Scientist: The target is a YabP/YqfC family sporulation protein from Bacillota: MEFLKEIAKVLGADAAGAFRVQYAVVDGKGGYFQNVKRLVQFSSTEVVLRGRTGAVRVEGENLSLGKYFAGDLVIEGDIARVERVT

The starting design is a 93-residue minibinder: SKLSKKLVEEVIEAVEKKIKKNPELKKELEPLLEELKENINDPIQFAFLVFIAASVVTGGNPPKLPLPPPGPSKAYQEAIEKQIKIFLKILSQ

Predicted complex (target, then binder):
């Protein structure tokens, strides 16, 4: 997603800042998660995504995996929280 | 808790057959095949890799993967295997 790439650039992340999960959430619809390497947990209420460095927890309701492309993952559903985990 | 050995073997065989029948997908599927083999003891990661493989073979349009509710370890494991079987049907076409 070019939007997230532009945001990372503004924040001073390097062009290979593909080490960490980057994301955007559309309230009530789902989220787009970049640089996903591994799923550590997945359920209809919780998905834990690990990047090359770090991980994020996605909490919500009726979560599903929608699309995947080159490390980019769409999670559909009602996302209530996204938080950093170790 | 481990995935069924039969299910794992069926998935790996299905991906191998897809590569043979569809050489244009080899570049994308061969790394996935290696990751599948490396993650047979991690049901969640294995299921994710199967979903990715289905995404490759459907041109980025796999069926959605509804995620199972949290629950007792055995019931959750069975739900993960059911989801792998759904995508195995896609990989076996």
């Amino acid at each position: 997603m070019e939007f997230l790439k532009e945001i990372a650039k503004v924040l001073g992340a390097d062009a290979a800042g593909a080490f960490r999960v980057q994301y955007a959430v559309v309230d009530g619809k789902g989220g787009y998660f970049q640089n996903v390497k591994r799923l550590v947990q997945f359920s209809s209420t919780e998905v834990v995504l690990r990047g090359r460095t770090g991980a994020v927890r996605v909490e919500g309701e009726n979560l599903s995996l929608g699309k995947y492309f080159a490390g980019d993952l769409v999670i559909e559903g009602d996302i209530a929280r996204v938080e950093r985990v170790t | 808790s481990k995935l069924s050995k039969k299910l794992v073997e069926e998935v790996i065989e299905a991906v191998e057959k897809k590569i043979k029948k569809n050489p244009e997908l080899k570049k994308e599927l061969e790394p996935l095949l290696e990751e599948l083999k490396e993650n047979i003891n991690d049901p969640i990661q294995f299921a994710f890799l199967v979903f990715i493989a289905a995404s490759v073979v459907t041109g980025g349009n796999p069926p959605k993967l509804p995620l199972p509710p949290p629950g007792p370890s055995k019931a959750y494991q069975e739900a993960i295997e059911k989801q792998i079987k759904i995508f195995l049907k896609i990989l076996s076409q």

How does it sit?

Colleague: Every structure and effect here comes from computer prediction, not measurement. The binder's third helix lies across the target's strands, with I44, A47, F48, F51 and I52 against a largely hydrophobic surface that includes target L39, F42, L65 and Y68. Binder N39, D42 and Q45 gather around target R38. The loop after that helix makes backbone hydrogen bonds through binder L65, L67 and P68, and the fourth helix brings Y76 and I80 to target F42.

Scientist: Taking that as the template, how would you tag the L67E mutant: better, worse or a tie?

Colleague: Worse, by prediction. The binder's loop leucine rests against target F42, S43, L63, S64 and L65, and its backbone bonds to L63. Glutamate gives all that up and lies against target S44, while binder I44 and A47 lose touch with F42. A charged group probably fits poorly in this partly greasy spot.

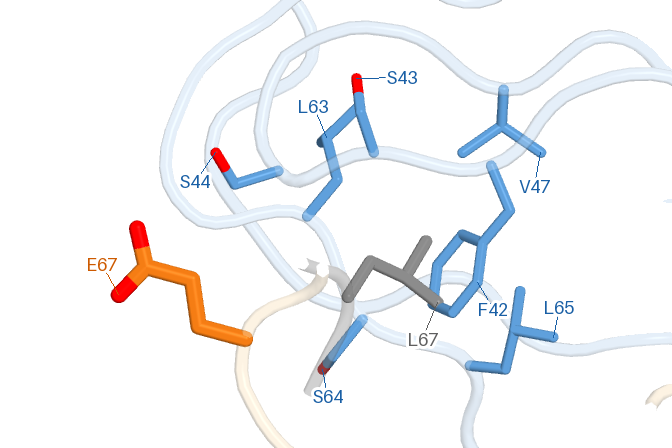
L67E near target F42, S44, L63 and L65, with the old side chain gray, the new one orange and target residues blue. Only one of the repeated predictions is pictured each time, with dashes for its possible hydrogen bonds; the text goes by what most predictions agree on, which may be fewer bonds.

Scientist: True or false: I44M with L67Q would cost the binder some binding.

Colleague: True, binding is predicted to drop. In the third helix, methionine keeps target L39 and F42 but loses V40 and Q41. Glutamine hydrogen-bonds to the target's L63 backbone, yet trades leucine's broad contact for S44 alone. Either change could be responsible, though the loop's lost packing resembles the glutamate case.

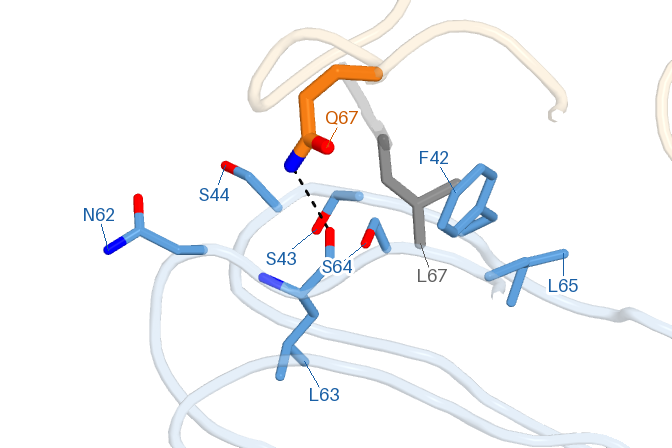
L67Q beside target F42, S44, L63 and L65.

Scientist: F51Y: keep or toss, binding-wise?

Colleague: Either, as predicted binding hardly moves, so the template stays. Tyrosine keeps this helix position against target L65 and Y68 and adds a hydrogen bond to the K67 backbone. Binder Q45 and N61 each lose a hydrogen bond, so gains and losses may cancel.

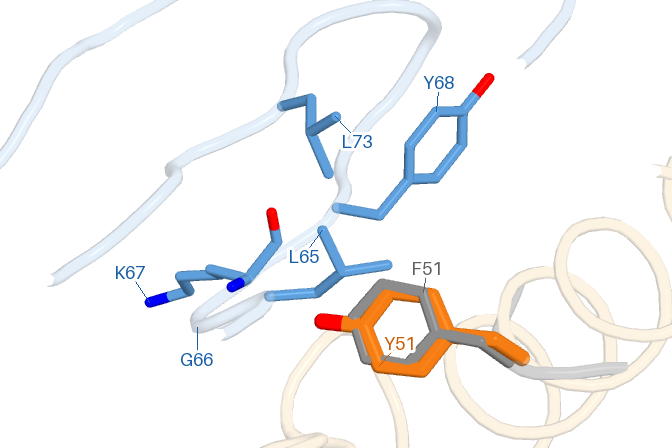
F51Y among target L65, K67 and Y68.

Scientist: Would you expect L67V with P70V to destabilise the complex?

Colleague: Yes, it is likely destabilised. Valine 67 reaches only target S43 and S44, and valine 70 merely grazes S43, where the loop's proline sat firmly. Greasiness may be insufficient without leucine's reach, but the proline's removal could matter too.

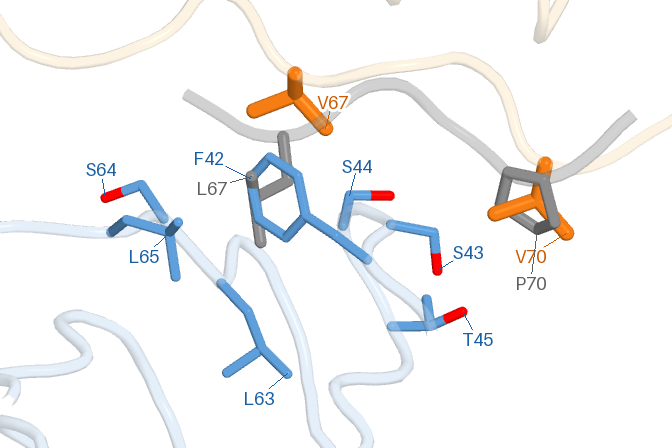
L67V and P70V near target F42, S43, S44 and T45.

Scientist: After G60L, does the binder attach better?

Colleague: No, it is predicted to attach less well. This loop glycine only brushes target K67, and leucine finds no lasting partner. Binder F51 and N61 lose their contacts with K67, and S55 its bond to target Y68. Glycine permits backbone angles that leucine disfavors, so the loop may need that freedom.

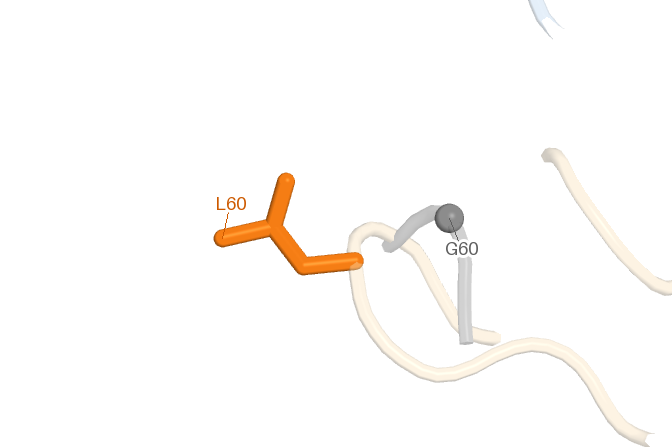
G60L, with no target residue close enough to be drawn.

Scientist: Is binding preserved with I52T and I80Q together?

Colleague: No, predicted binding is reduced. Threonine in the third helix still meets target Y68, and glutamine in the fourth still meets F42, though binder F48 slips off target L73. Both changes put polar groups against aromatic rings, a plausible cost that I can't divide between them.

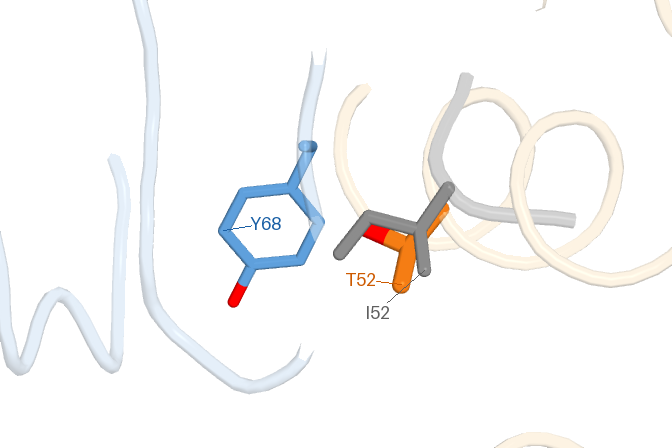
I52T against target Y68.

Scientist: And the I44V mutant: better, worse or a tie?

Colleague: Better in the prediction, and it becomes the template. Valine is one carbon shorter and still sits against target L39, Q41 and F42, dropping V40. Binder Q45 also loses its bond to the target's K37 backbone. The contacts don't explain the gain, though a smaller side chain may let the helix settle more comfortably.

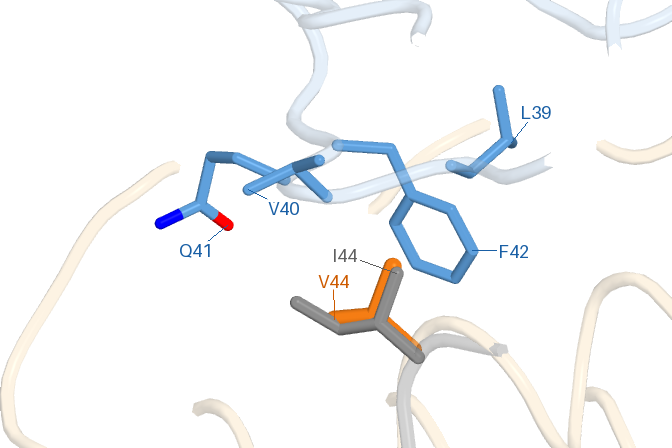
I44V beside target L39, V40, Q41 and F42.

Scientist: True or false: P62A would cost some binding.

Colleague: False, it is predicted to gain, so the template now carries I44V and P62A. The loop proline scarcely reaches target G66, alanine has no consistent contact, and binder N61 loses its bond to target K67. No new contact accounts for this; removing the ring may relax the loop.

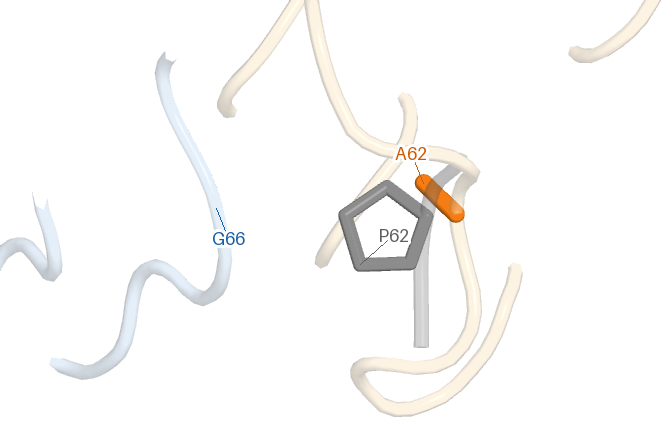
P62A near target G66.

Scientist: P70G with Y76L: keep or toss?

Colleague: Toss, because computed binding worsens. Glycine leaves the loop only a faint contact with target S43. In the fourth helix, leucine cannot make tyrosine's hydrogen bonds to target Q41 and the F42 backbone. Both sites loosen, so neither change can be blamed alone.

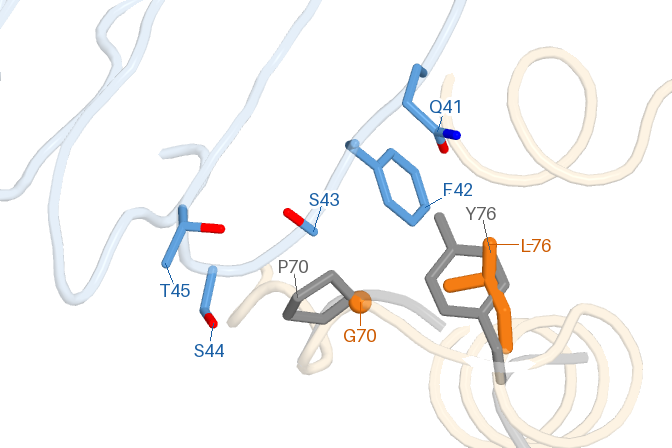
Y76L and P70G near target Q41, F42 and S43.

Scientist: Would I52V destabilise the complex?

Colleague: No, stability likely stays the same, and the template is unchanged. Valine still leans on target Y68, although binder F48 loses target V36 and binder S55 loses its bond to Y68. Isoleucine's extra carbon seems dispensable.

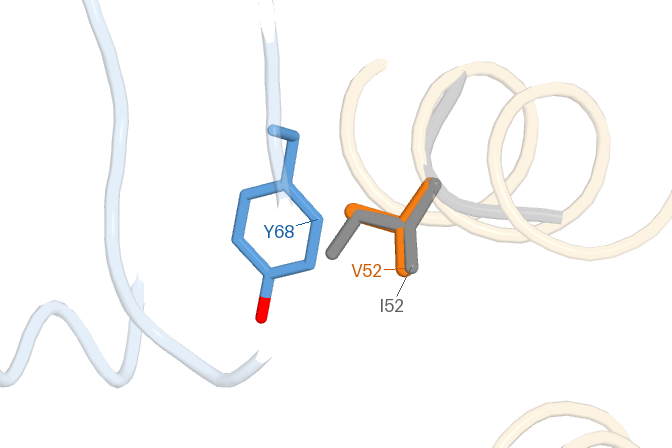
I52V against target Y68.

Scientist: Does Q45L make the binder attach better?

Colleague: No, it is predicted to attach far less well. Glutamine lies along target R38 and hydrogen-bonds to the L39 backbone. Leucine cannot make that bond and only grazes target F42. Binder N39 and D42 both let go of R38, and V44 leaves target L39. A few contacts form elsewhere, but the glutamine appears to hold this whole polar cluster in place.

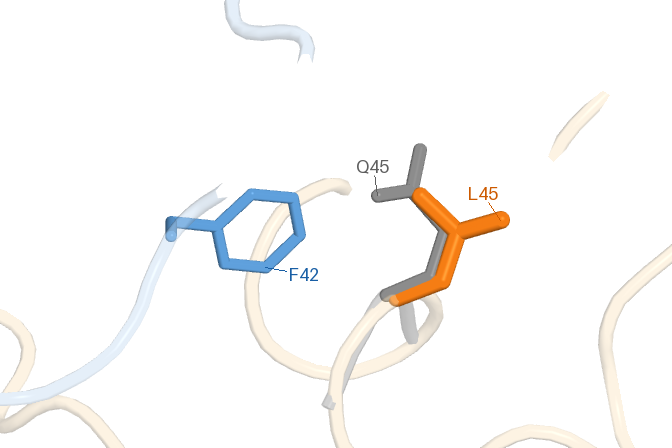
Q45L near target F42, with the old binder laid onto the new pose.

Scientist: Is binding preserved in the mutant with F48M and L67N?

Colleague: No, the predicted loss is large. In the template, binder F48 spans target V36, L39, L65, Y68 and L73, whereas methionine reaches only L39 and Y68. Asparagine keeps much of leucine's contact and bonds to the target backbone at S43, L63 and L65, while binder S55, G60 and L65 lose hydrogen bonds. The new bonds apparently can't offset those losses and the thinner hydrophobic packing, though the two changes aren't separated.

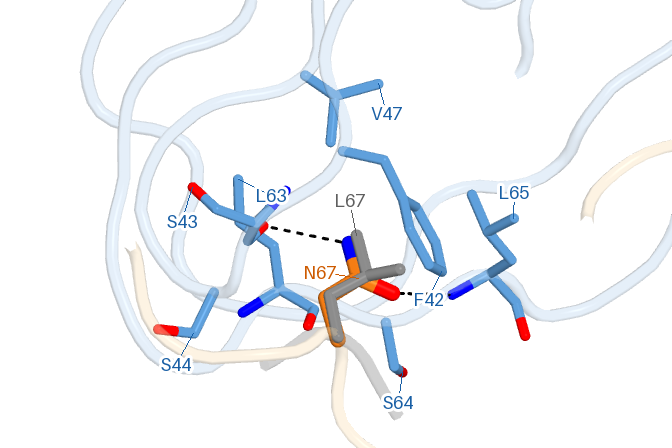
L67N among target F42, S43, L63 and L65.

Scientist: Which tag does K64L get: better, worse or a tie?

Colleague: A predicted tie, so lysine stays. This loop residue forms a salt bridge with target E76. Leucine loses the charge pairing but rests against E76 and G66. Either the bridge contributes little or the new packing makes up for it.

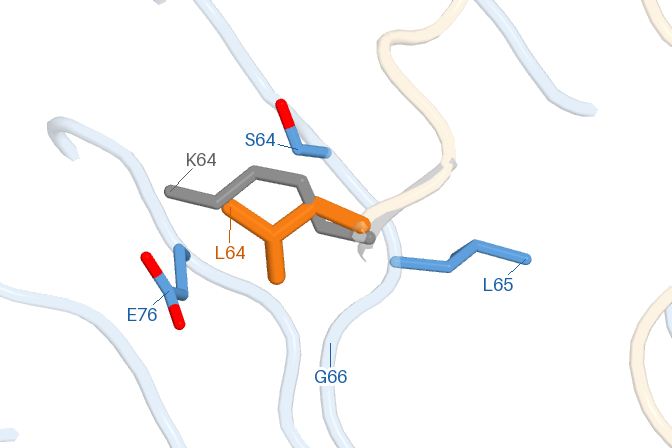
K64L beside target G66 and E76.

Scientist: True or false: S55Y would cost some binding.

Colleague: False, predicted binding is retained, though without a gain to carry forward. This helix serine bonds to the target's Y68 backbone. Tyrosine bonds to the G66 backbone instead and lies against K67, while binder G60 loses its bond to K67 and F48 loses target L65. It looks like an even exchange.

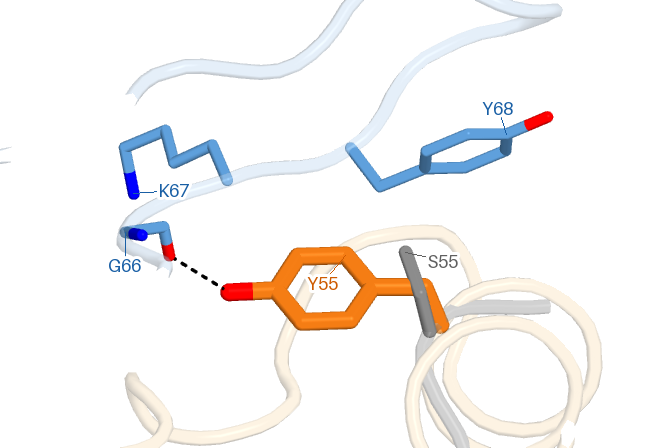
S55Y near target G66, K67 and Y68.

Scientist: Keep or toss F48W?

Colleague: Toss, as predicted binding is far worse. Tryptophan touches the same target residues as phenylalanine, and only the bond from binder Y76 to target Q41 disappears, so the contacts don't explain so large a fall. The bigger ring may crowd the pocket or bury its polar NH without a partner.

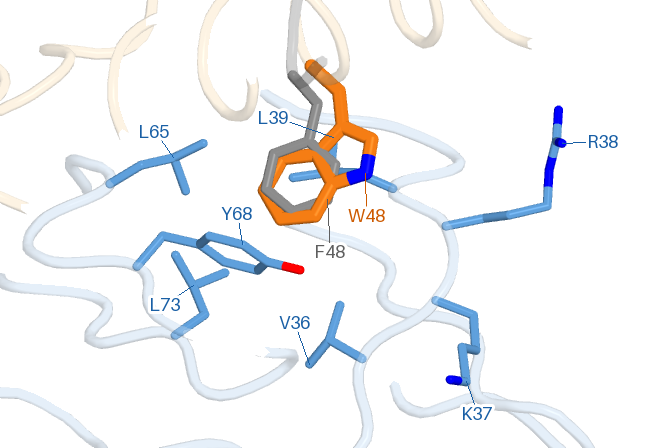
F48W among target V36, L39, L65, Y68 and L73.

Scientist: Would you expect P68G to destabilise the complex?

Colleague: Yes, it is predicted to be much less stable. Glycine keeps the backbone bond to target S44 but has no ring to press against F42. Binder I80 also loses F42, and binder L67 loses its backbone bond to target L63. Proline probably supplies both packing and stiffness for this stretch of loop.

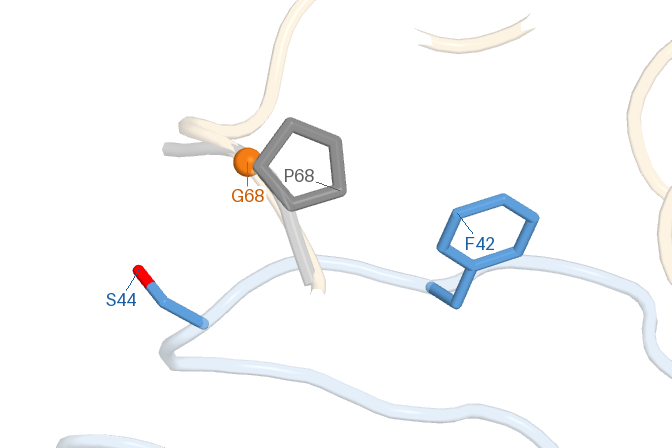
P68G beside target F42 and S44.

Scientist: With P66L and Y76M, does the binder attach better?

Colleague: Yes, it is predicted to, and both changes enter the template. Loop position 66 only skims target S64 with either residue. Methionine gives up tyrosine's hydrogen bonds and lightly touches target F42 and S43. Elsewhere, binder F51 gains contact with target K67 and binder L65 with F42, while binder S55 and L67 lose hydrogen bonds. The benefit may come from indirect repacking, and neither change can claim it alone. Tyrosine's bonds, at least, aren't essential in this combination.

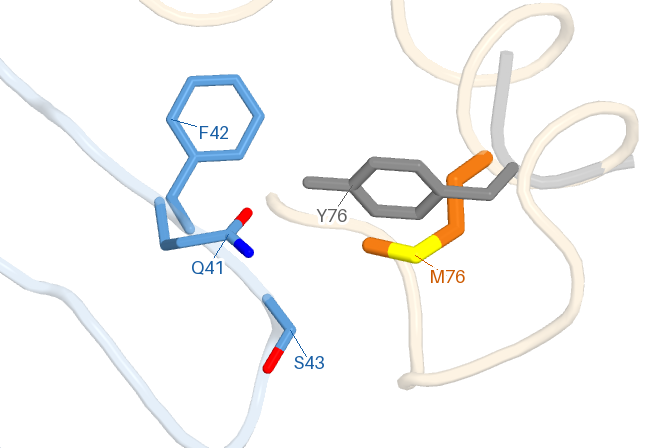
Y76M near target Q41, F42 and S43.

Scientist: Is binding preserved with Q45N and L65T?

Colleague: No, it is predicted to fall sharply. Asparagine keeps glutamine's contacts with target R38 and L39. Threonine keeps the loop's backbone pairing with target L65 but loses F42, while binder F48 loses target L65 and F51 loses K67. That suggests weaker hydrophobic packing, though the shorter asparagine could also be pulling the helix out of place.

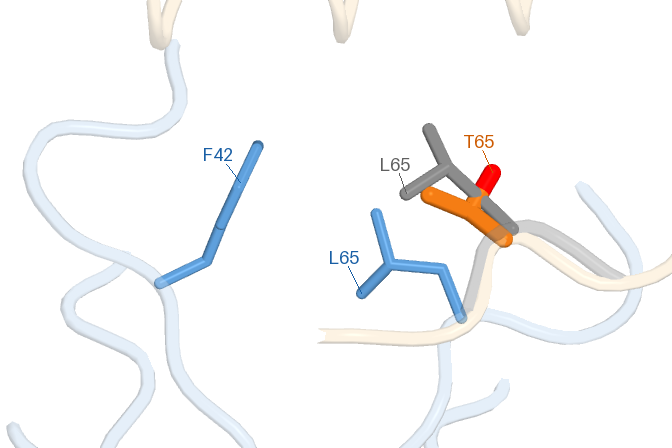
Binder L65T beside target F42 and L65.

Scientist: Which design comes out best overall?

Colleague: The one with I44V, P62A, P66L and Y76M. It is predicted to bind far better than the start, and its modelled interface is a confident one.

Its sequence is: SKLSKKLVEEVIEAVEKKIKKNPELKKELEPLLEELKENINDPVQFAFLVFIAASVVTGGNAPKLLLPPPGPSKAMQEAIEKQIKIFLKILSQ

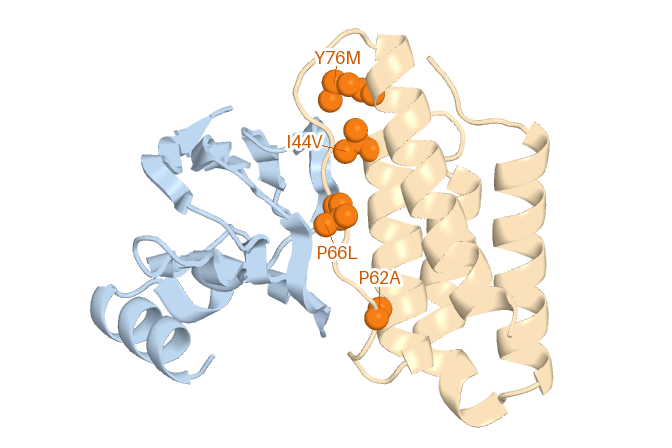
The final complex, with the target pale blue, the binder pale orange and side chains that differ from the start as orange spheres.

Scientist: So what does this target want from a binder?

Colleague: The predictions favor well-fitted hydrophobic side chains on its strands, with a polar anchor alongside. On the binder's third helix, that means phenylalanine at 48 between target L39, L65, Y68 and L73, a compact valine at 44, an aromatic ring at 51, and isoleucine or valine at 52. Q45 supplies the anchor, bonding to the target's L39 backbone while binder N39 and D42 hold target R38.

In the loop, they favor glycine at 60 and L65, L67 and P68 packed around target F42, with backbone pairing to target L65 and S44. Alanine is preferred to proline at 62, and leucine at 66 with methionine at 76 is favored as a pair. Binder positions 55 and 64 tolerate the replacements tried.

They argue against tryptophan at 48, leucine at 45 or 60, glutamate at 67 and glycine at 68. Every mutant that replaces binder L67 or makes a hydrophobic contact residue small and polar fares worse, though most carry a second change. Extra hydrogen bonds alone bring no predicted gain here.